The target is a TonB C-terminal domain-containing protein from Flavobacteriaceae.

Target sequence: MNKIILLYFMLLTTIAFAQDIEEINSELPRTEENVDIPFAVVENPPIYEGCQELNGNIAKKNCFSKLIAKHVSKKFNINISDSLGLPSGRIKINTMFKVNKKGEIADVRARAPHPKLEEEAIRVIQLIPKMYAPAMHRGRPVATNYSFPIVFNVVGTMTPTDTIANKKPIIKKEK

Starting binder: MEDILLKDLSEEEVEKIKNEVFEDEELKEYFDDLYDLYYDAGESIISLIDQVFAMKNGGPVVYLN

The two are predicted to dock like this:
């Protein structure tokens, strides 16, 4: 058998395998260009204004989450819950939003026991200012998604003694 | 490989994946809490799973009172 023919056949087999691999890759969405990456796993998180001088991505992620919590705690009007006929007890609002490739808040969603709570959560999250920088992944700006619950208690009819001047902090584990 | 979108999975497939991935009942509850949000947002099953694991490691909870 001619050695040249055998080499040619082996080269054709190798090309076919490489071609199959590339076709599979080209048919799949590229993680680097077209995928929203969860905040928890993104290579470089979005940088909330005021977090830019912190050293390292863990510190920046923690700062981001703290400033989100601070913003929501400041802006959320908990008094709307008083007029909604909610049962007493723990209320949980699940939220999600994106930080786009420009560092802007987008695609805000919420799920709550009452649509007015959903509307208020969305309103508050939409007030979050543009990030200092967007998330980066493999050297490119990427969109990220971020989710967190908002938790508060609706008090029913209570005796005043439950909450008098010596009350202790009432931070309970989330159910 | 890009992840399978939640909209492309049946409820039975989602339940099976949830139970195969998570042993902790608290994480399964968080998965259930976020499912509709992630489904409506057009997210993948992996995006949801990654977020649920992030909550295990002290993910953000905002307490108002």
């Amino acid at each position: 058998m001619n050695k040249i023919i055998l080499l040619y056949f082996m080269l054709l087999t190798t090309i076919a395998f490489a071609q199959d691999i590339e076709e599979i890759n080209s048919e799949l969405p590229r993680t680097e260009e077209n995928v929203d990456i969860p905040f928890a796993v993104v290579e470089n998180p979005p940088i909330y204004e005021g977090c830019q001088e912190l050293n390292g991505n863990i510190a920046k992620k923690n700062c981001f989450s703290k400033l989100i919590a601070k913003h929501v705690s400041k802006k959320f009007n908990i008094n709307i819950s008083d007029s909604l006929g909610l049962p007493s007890g723990r209320i949980k609002i699940n939220t999600m939003f994106k930080v786009n490739k420009k560092g802007e808040i987008a695609d805000v969603r919420a799920r709550a026991p009452h649509p007015k709570l959903e509307e208020e959560a969305i309103r508050v999250i939409q007030l979050i200012p543009k990030m200092y920088a967007p998330a980066m992944h493999r050297g490119r700006p990427v969109a990220t998604n971020y989710s967190f619950p908002i938790v508060f208690n609706v008090v029913g009819t209570m005796t005043p003694t439950d909450t008098i001047a010596n009350k202790k902090p009432i931070i309970k584990k989330e159910k | 490989m890009e992840d399978i979108l939640l909209k492309d999975l049946s409820e039975e497939e989602v339940e099976k994946i949830k139970n195969e991935v998570f042993e902790d009942e608290e994480l399964k509850e968080y998965f259930d809490d976020l499912y509709d949000l992630y489904y409506d947002a057009g997210e993948s099953i992996i995006s949801l799973i990654d977020q649920v694991f992030a909550m295990k490691n002290g993910g953000p909870v905002v307490y108002l009172n």

All structures and binding effects that follow are computed, and none has been measured.

## Variant 1

We begin with L37V+E43Q. The binder's Leu37, in helix 2, rests against the target's Asn94, Thr95 and Arg109 to Arg111, while its loop residue Glu43 forms a salt bridge with the target's Lys98.

The result is a large predicted loss, with no reliable placement of the binder. Valine's shorter reach or the missing charge could be responsible.

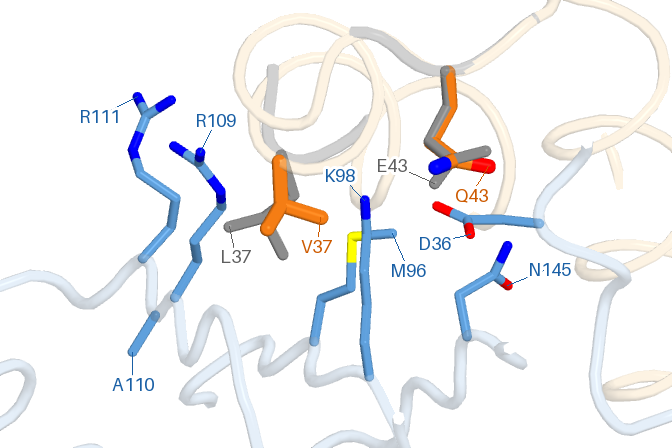
L37V+E43Q, overlaid on the earlier pose near the target's Lys98 and Arg109, with old side chains gray, new ones orange and target residues blue. The close-ups each come from a single predicted structure, whose polar contacts are dashed; a bond that most other predictions lack is treated as absent in the text.

## Variant 2

Next is L37V+V62I. Val62, in the binder's tail, touches the target's Ala69, Val72, Phe148 and Ile150, and pairs its backbone with Pro149 and Val151.

This scores far below the start, again without a dependable pose. The shared L37V is a suspect, though it is never tested alone.

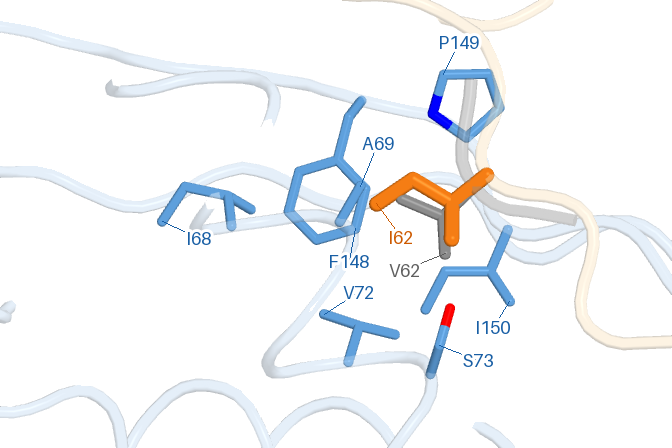
V62I beside the target's Ala69, Val72 and Phe148.

## Variant 3

E29K+D33E alters helix 2, where Glu29 grazes the target's Lys175 and Asp33 pairs with its Lys92.

The variant is predicted to be strongly deleterious, and its docking is uncertain. Charge reversal or a mispositioned carboxylate might explain this.

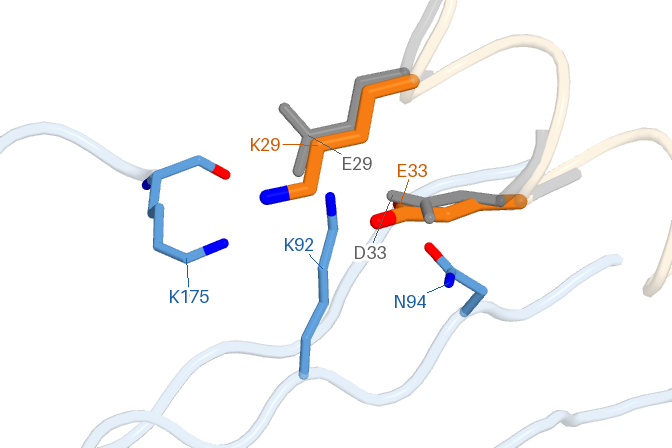
E29K+D33E, overlaid on the earlier pose near the target's Lys92 and Lys175.

## Variant 4

In D50L+Y63F, the outgoing Asp50 of helix 3 touches the target's Pro38 and Val41, and the tail's Tyr63 lies against its Val151.

We get a predicted loss. Phe63 keeps its contact and Leu50 retains only Pro38. The binder shifts, making new contacts elsewhere but breaking Asp33's salt bridge, which may be the cost.

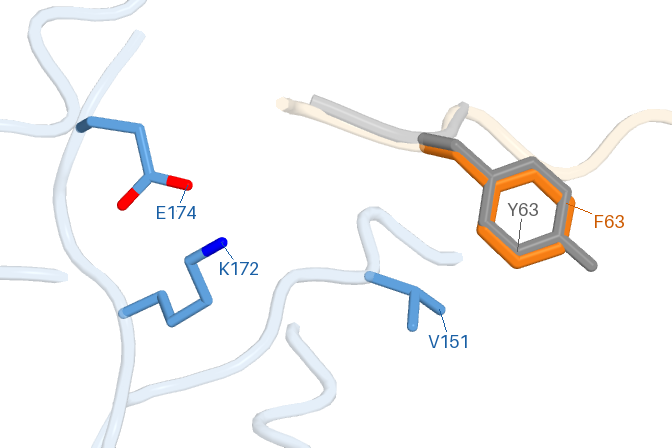
Y63F next to the target's Val151.

## Variant 5

D40E+Y63E revisits that tyrosine and lengthens Asp40 in helix 2, whose backbone hydrogen-bonds to the target's Arg109.

This is a predicted gain and becomes the running best. Existing contacts at both positions survive a shift in pose, while Glu40 reaches the target's Arg111 and Glu63 its Arg90. These salt bridges plausibly outweigh contacts lost by the binder's Asn65.

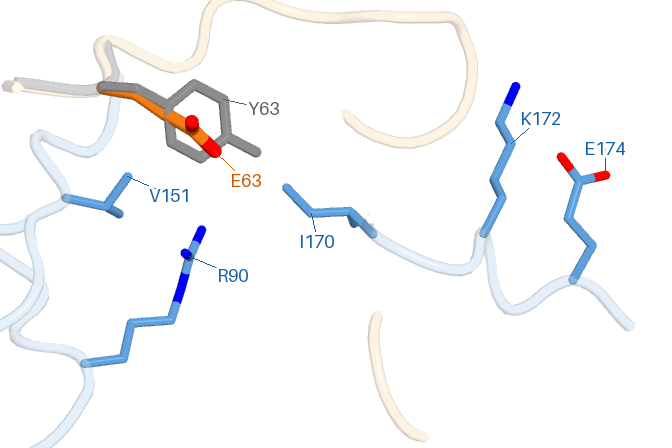
Y63E with the target's Arg90 and Val151.

## Variant 6

Y30L+V62Y replaces Tyr30 of helix 2, which brushes the target's Ser147, and Val62 in its hydrophobic site.

We expect a much weaker binder. Leu30 makes no lasting contact. Tyr62 adds hydrogen bonds to the target's Ser65 and Tyr146, but leaves Ile150 as the pose moves, so the ring may be too bulky.

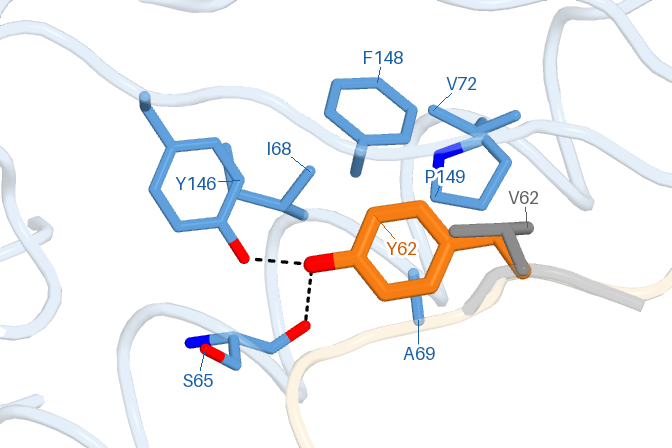
V62Y near the target's Ser65 and Tyr146, with the old binder overlaid on the new pose.

## Variant 7

L27S+M55E changes Leu27 in helix 2 and Met55 in helix 3, neither steadily touching the target in this model.

By the score, it is inferior to the running best. Ser27 stays clear and Glu55 just grazes the target's Pro149. The contacts offer little explanation, though losing hydrophobic side chains could unsettle the binder's fold.

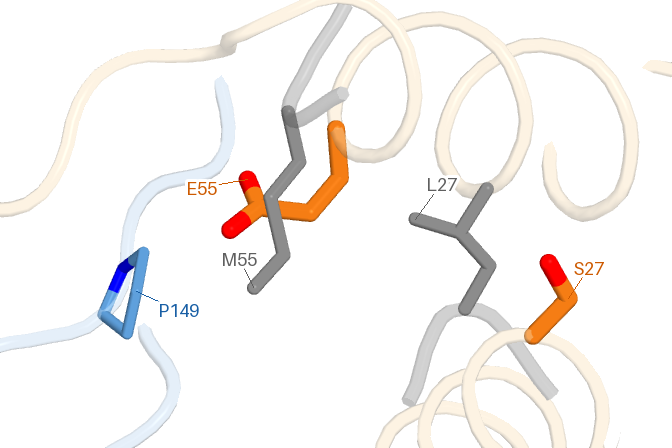
L27S+M55E, shown with the target's Pro149.

## Variant 8

Now consider L34I+D50A. Leu34 in helix 2 skims the target's Asn94 and Ser147, and Asp50 leans on its Val41.

The pair is predicted to be beneficial, and both edits carry forward. In an adjusted pose, Ile34 settles against the target's Asn94 and Ala50 against its Pro38. Closer packing, or removing charge from a nonpolar patch, may help.

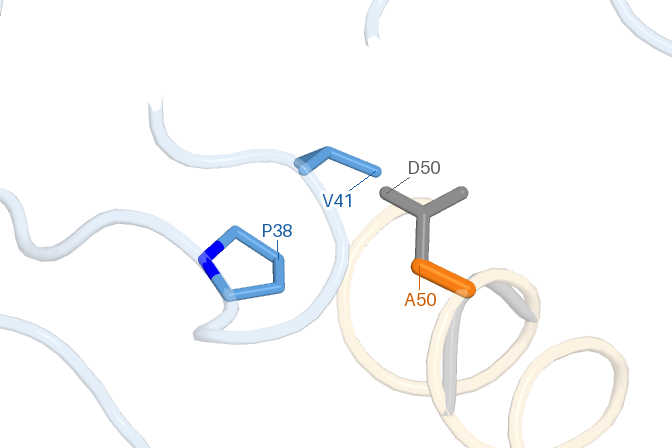
D50A by the target's Pro38 and Val41, with the old binder overlaid on the new pose.

## Variant 9

D36E+A41H enlarges helix 2 residues: Asp36 pairs with the target's Arg111, and Ala41 nestles against its Met96 and Arg109.

A large predicted loss follows. Glu36 keeps the salt bridge, and His41 extends to the target's Phe97, Lys98 and Asp107. However, the binder moves, losing Glu40's backbone hydrogen bond and Glu43's salt bridge, which suggests crowding.

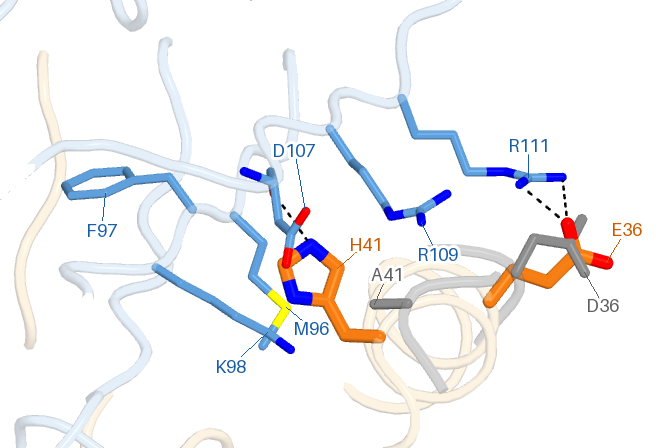
D36E+A41H among the target's Met96, Lys98, Asp107 and Arg111.

## Variant 10

With E43D+M55R, we shorten Glu43, which contacts the target's Met96, Lys98 and Asn145, and replace Met55, now resting on its Pro149.

This scores far below the running best. Asp43 still hydrogen-bonds to the target's Asn145 but loses Met96 and Lys98, and Arg55 scarcely reaches Pro149. Aspartate seems too short to pair, yet it remains near the target's like-charged Asp36.

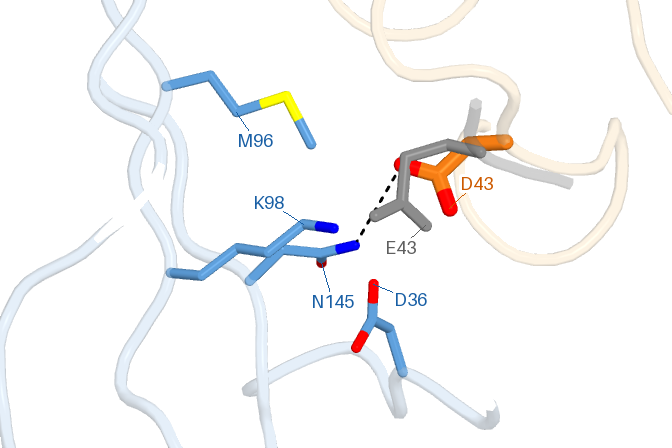
E43D near the target's Asp36, Lys98 and Asn145.

## Variant 11

L27I+G59H changes Leu27 and the loop residue Gly59, both without lasting target contacts.

The variant is expected to be a stronger binder and becomes the running best. Ile27 stays off the interface, while His59 lies against the target's Tyr146 and hydrogen-bonds to the Ser147 backbone. That foothold probably helps, although the binder's Pro60 loses its aromatic contacts.

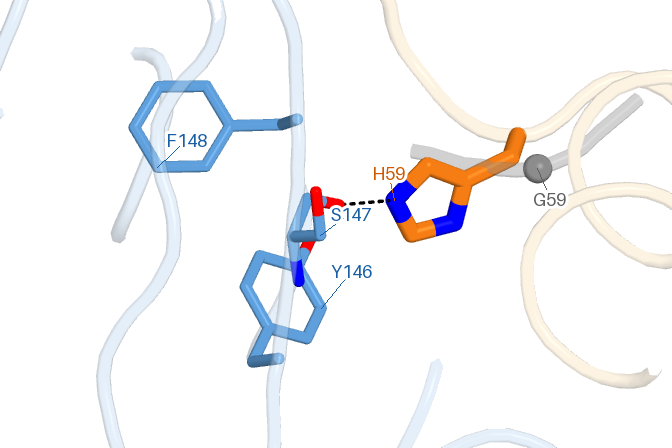
G59H alongside the target's Tyr146 and Ser147.

## Variant 12

Y38F+A50R removes the hydroxyl from Tyr38, a helix 2 residue touching the target's Met96 and Ser147, and replaces Ala50 beside its Pro38.

It is predicted to be highly deleterious. Phe38 keeps only the target's Met96, and Arg50 still meets Pro38 in a shifted pose. The hydroxyl may matter, or arginine may suit this nonpolar spot poorly.

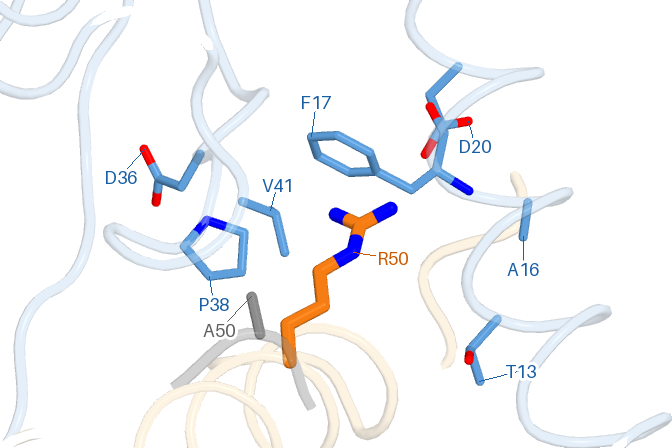
A50R near the target's Pro38 and Val41.

## Variant 13

I49L+Q51H edits helix 3. Ile49 is off the interface, while Gln51 touches the target's Ser147 and hydrogen-bonds to its backbone.

The change is predicted to be neutral and is not kept. His51 retains the packing without the hydrogen bond, but the binder's Tyr38 gains one to that serine, perhaps compensating.

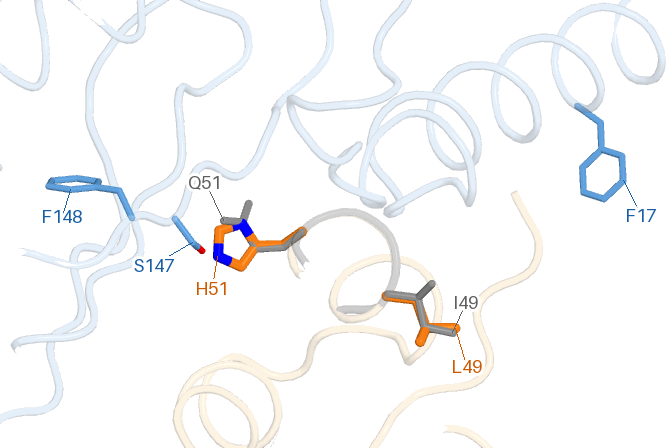
I49L+Q51H, shown with the target's Ser147 and Phe148.

## Variant 14

E40D+H59I shortens Glu40, partner of the target's Arg111, and swaps out His59, which engages its Tyr146 and Ser147.

By the score, this is far inferior. Asp40 keeps its backbone hydrogen bond but loses the salt bridge, and Ile59 only skims the target. Both lost polar interactions could contribute.

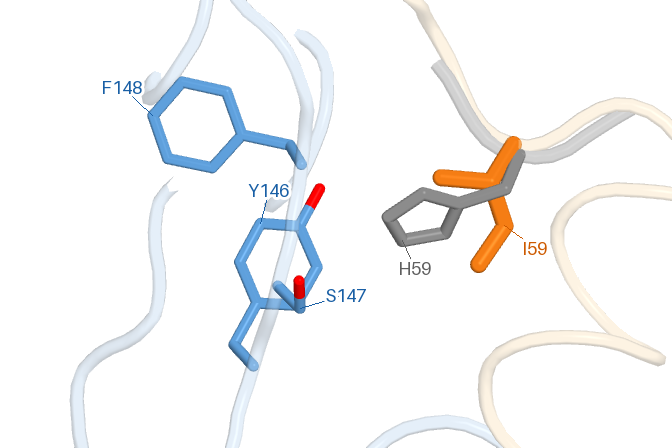
H59I beside the target's Tyr146 and Ser147.

## Variant 15

L37M+Y38E changes neighbors in helix 2: Leu37, between the target's Asn94 and Arg111, and Tyr38, against its Met96 and Ser147.

Here comes a large predicted loss. Met37 packs broadly and Glu38 hydrogen-bonds to the target's Asn145, but the interface rearranges. Despite new contacts, Asp33's salt bridge, Ile34's packing and Glu40's backbone hydrogen bond disappear, suggesting a poorer fit overall.

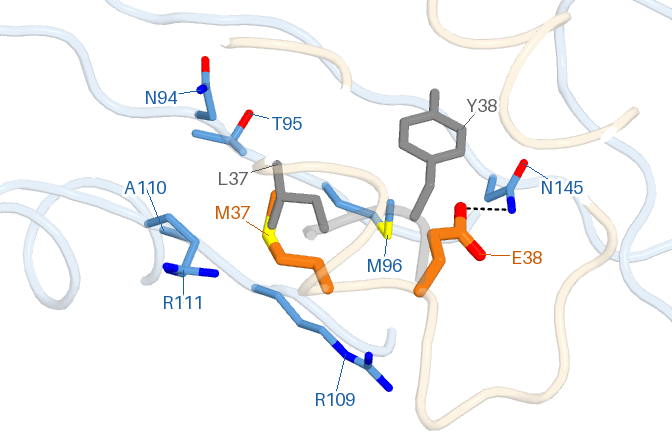
L37M+Y38E among the target's Asn94, Met96, Arg109 and Asn145.

## Variant 16

A41Y+H59A enlarges Ala41, by the target's Met96 and Arg109, and trims His59, by its Tyr146 and Ser147.

It scores far below the running best. Ala59 loses contact. Tyr41 reaches the target's Lys98 and Asp107, and the binder's Glu43 loses its salt bridge, just as with His41. A ring here probably displaces its neighbors.

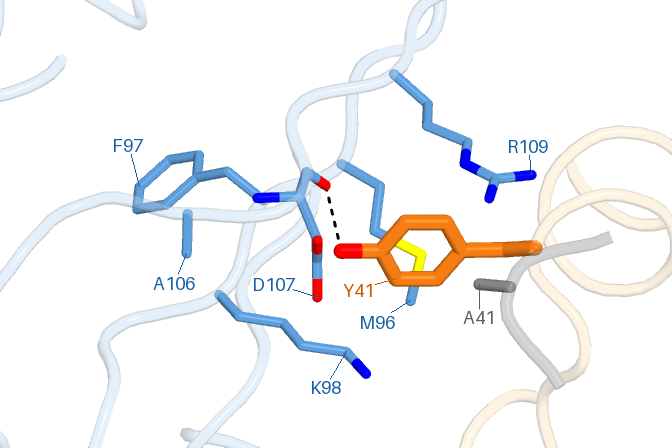
A41Y near the target's Met96, Lys98 and Asp107.

## Variant 17

In N19P+L64N, Asn19 of helix 1 is away from the target, while the tail's Leu64 sits among the target's Ser73, Phe76, Ile78, Ile150 and Phe152.

A far weaker binder is expected. Asn64 keeps the backbone pairing and hydrogen-bonds to the target's Ser73, but the hydrophobic packing vanishes. That is a likely cause, though proline could also disrupt helix 1.

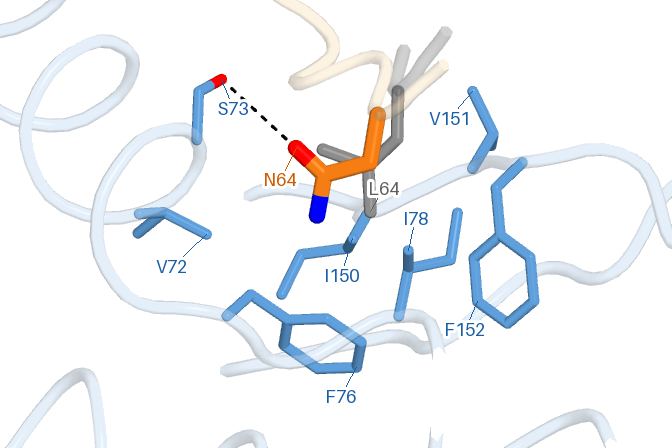
L64N amid the target's Ser73, Phe76, Ile150 and Phe152.

## Variant 18

E43M+A50L replaces Glu43, paired with the target's Lys98, and Ala50, against its Pro38.

The outcome is a predicted loss. Met43 merely rests on the target's Asn145, and Leu50 trades Pro38 for Val41. The missing salt bridge and hydrogen bond may matter, as may the extra bulk.

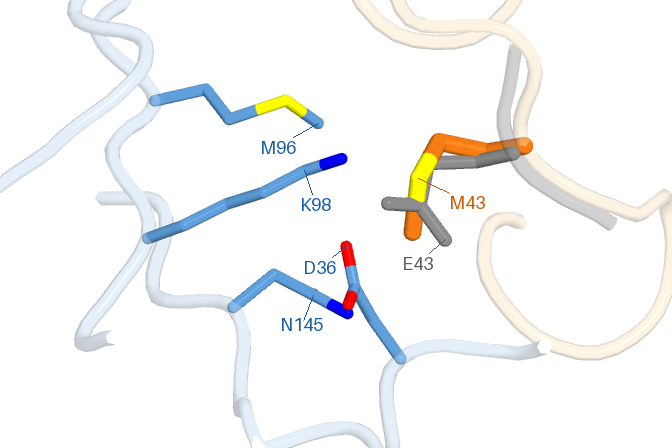
E43M by the target's Lys98 and Asn145.

## Variant 19

E40Q+V61L neutralizes Glu40, paired with the target's Arg111, and enlarges the tail's Val61, which touches its Pro149 and Val151.

This is predicted to be deleterious. Leu61 keeps the same partners, while Gln40 retains only the backbone hydrogen bond, so the lost salt bridge is the likelier cause.

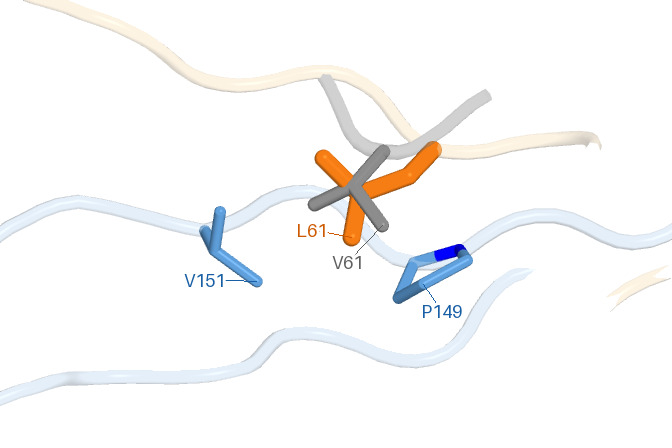
V61L against the target's Pro149 and Val151.

## The resulting design

Variant 11 is the overall best, carrying L27I+L34I+D40E+D50A+G59H+Y63E. It scores far above the start, with a confidently predicted interface.

Final sequence: MEDILLKDLSEEEVEKIKNEVFEDEEIKEYFDDIYDLYYEAGESIISLIAQVFAMKNGHPVVELN

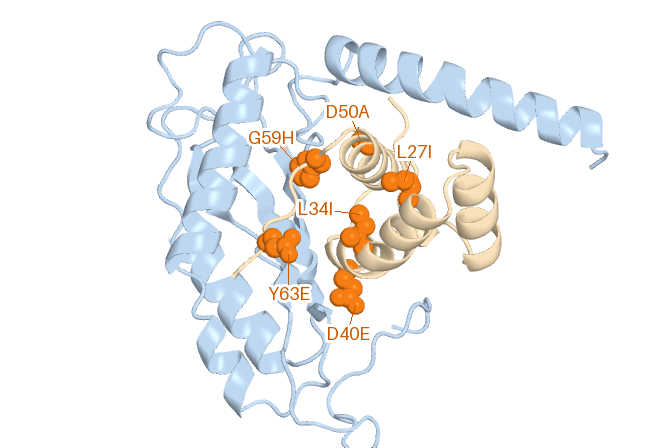
The final complex, with the target pale blue, the binder pale orange and side chains changed from the start as orange spheres.

## What this target wants

Because edits came in pairs, individual preferences are inferences. The predictions favor a tail that pairs with the target's backbone at Pro149 and Val151, with the binder's Val62 and Leu64 filling hydrophobic sites. Along helix 2, they favor Ile34, Leu37 and Tyr38 against the target's strands, and they favor small alanines at binder positions 41 and 50.

They also favor acids of the right reach: the binder's Asp33, Glu40 and Glu43 meet the target's Lys92, Arg111 and Lys98, respectively. His59 adds packing and a hydrogen bond at the target's Tyr146 and Ser147. Glu63 is less certain, since its salt bridge is absent from the final model.

On this computed evidence, avoid rings at binder positions 41 and 62, bulk at 50, a polar residue at 64, and shortening or neutralizing Glu40 and Glu43. Extra contacts offer little when they displace the ones already there.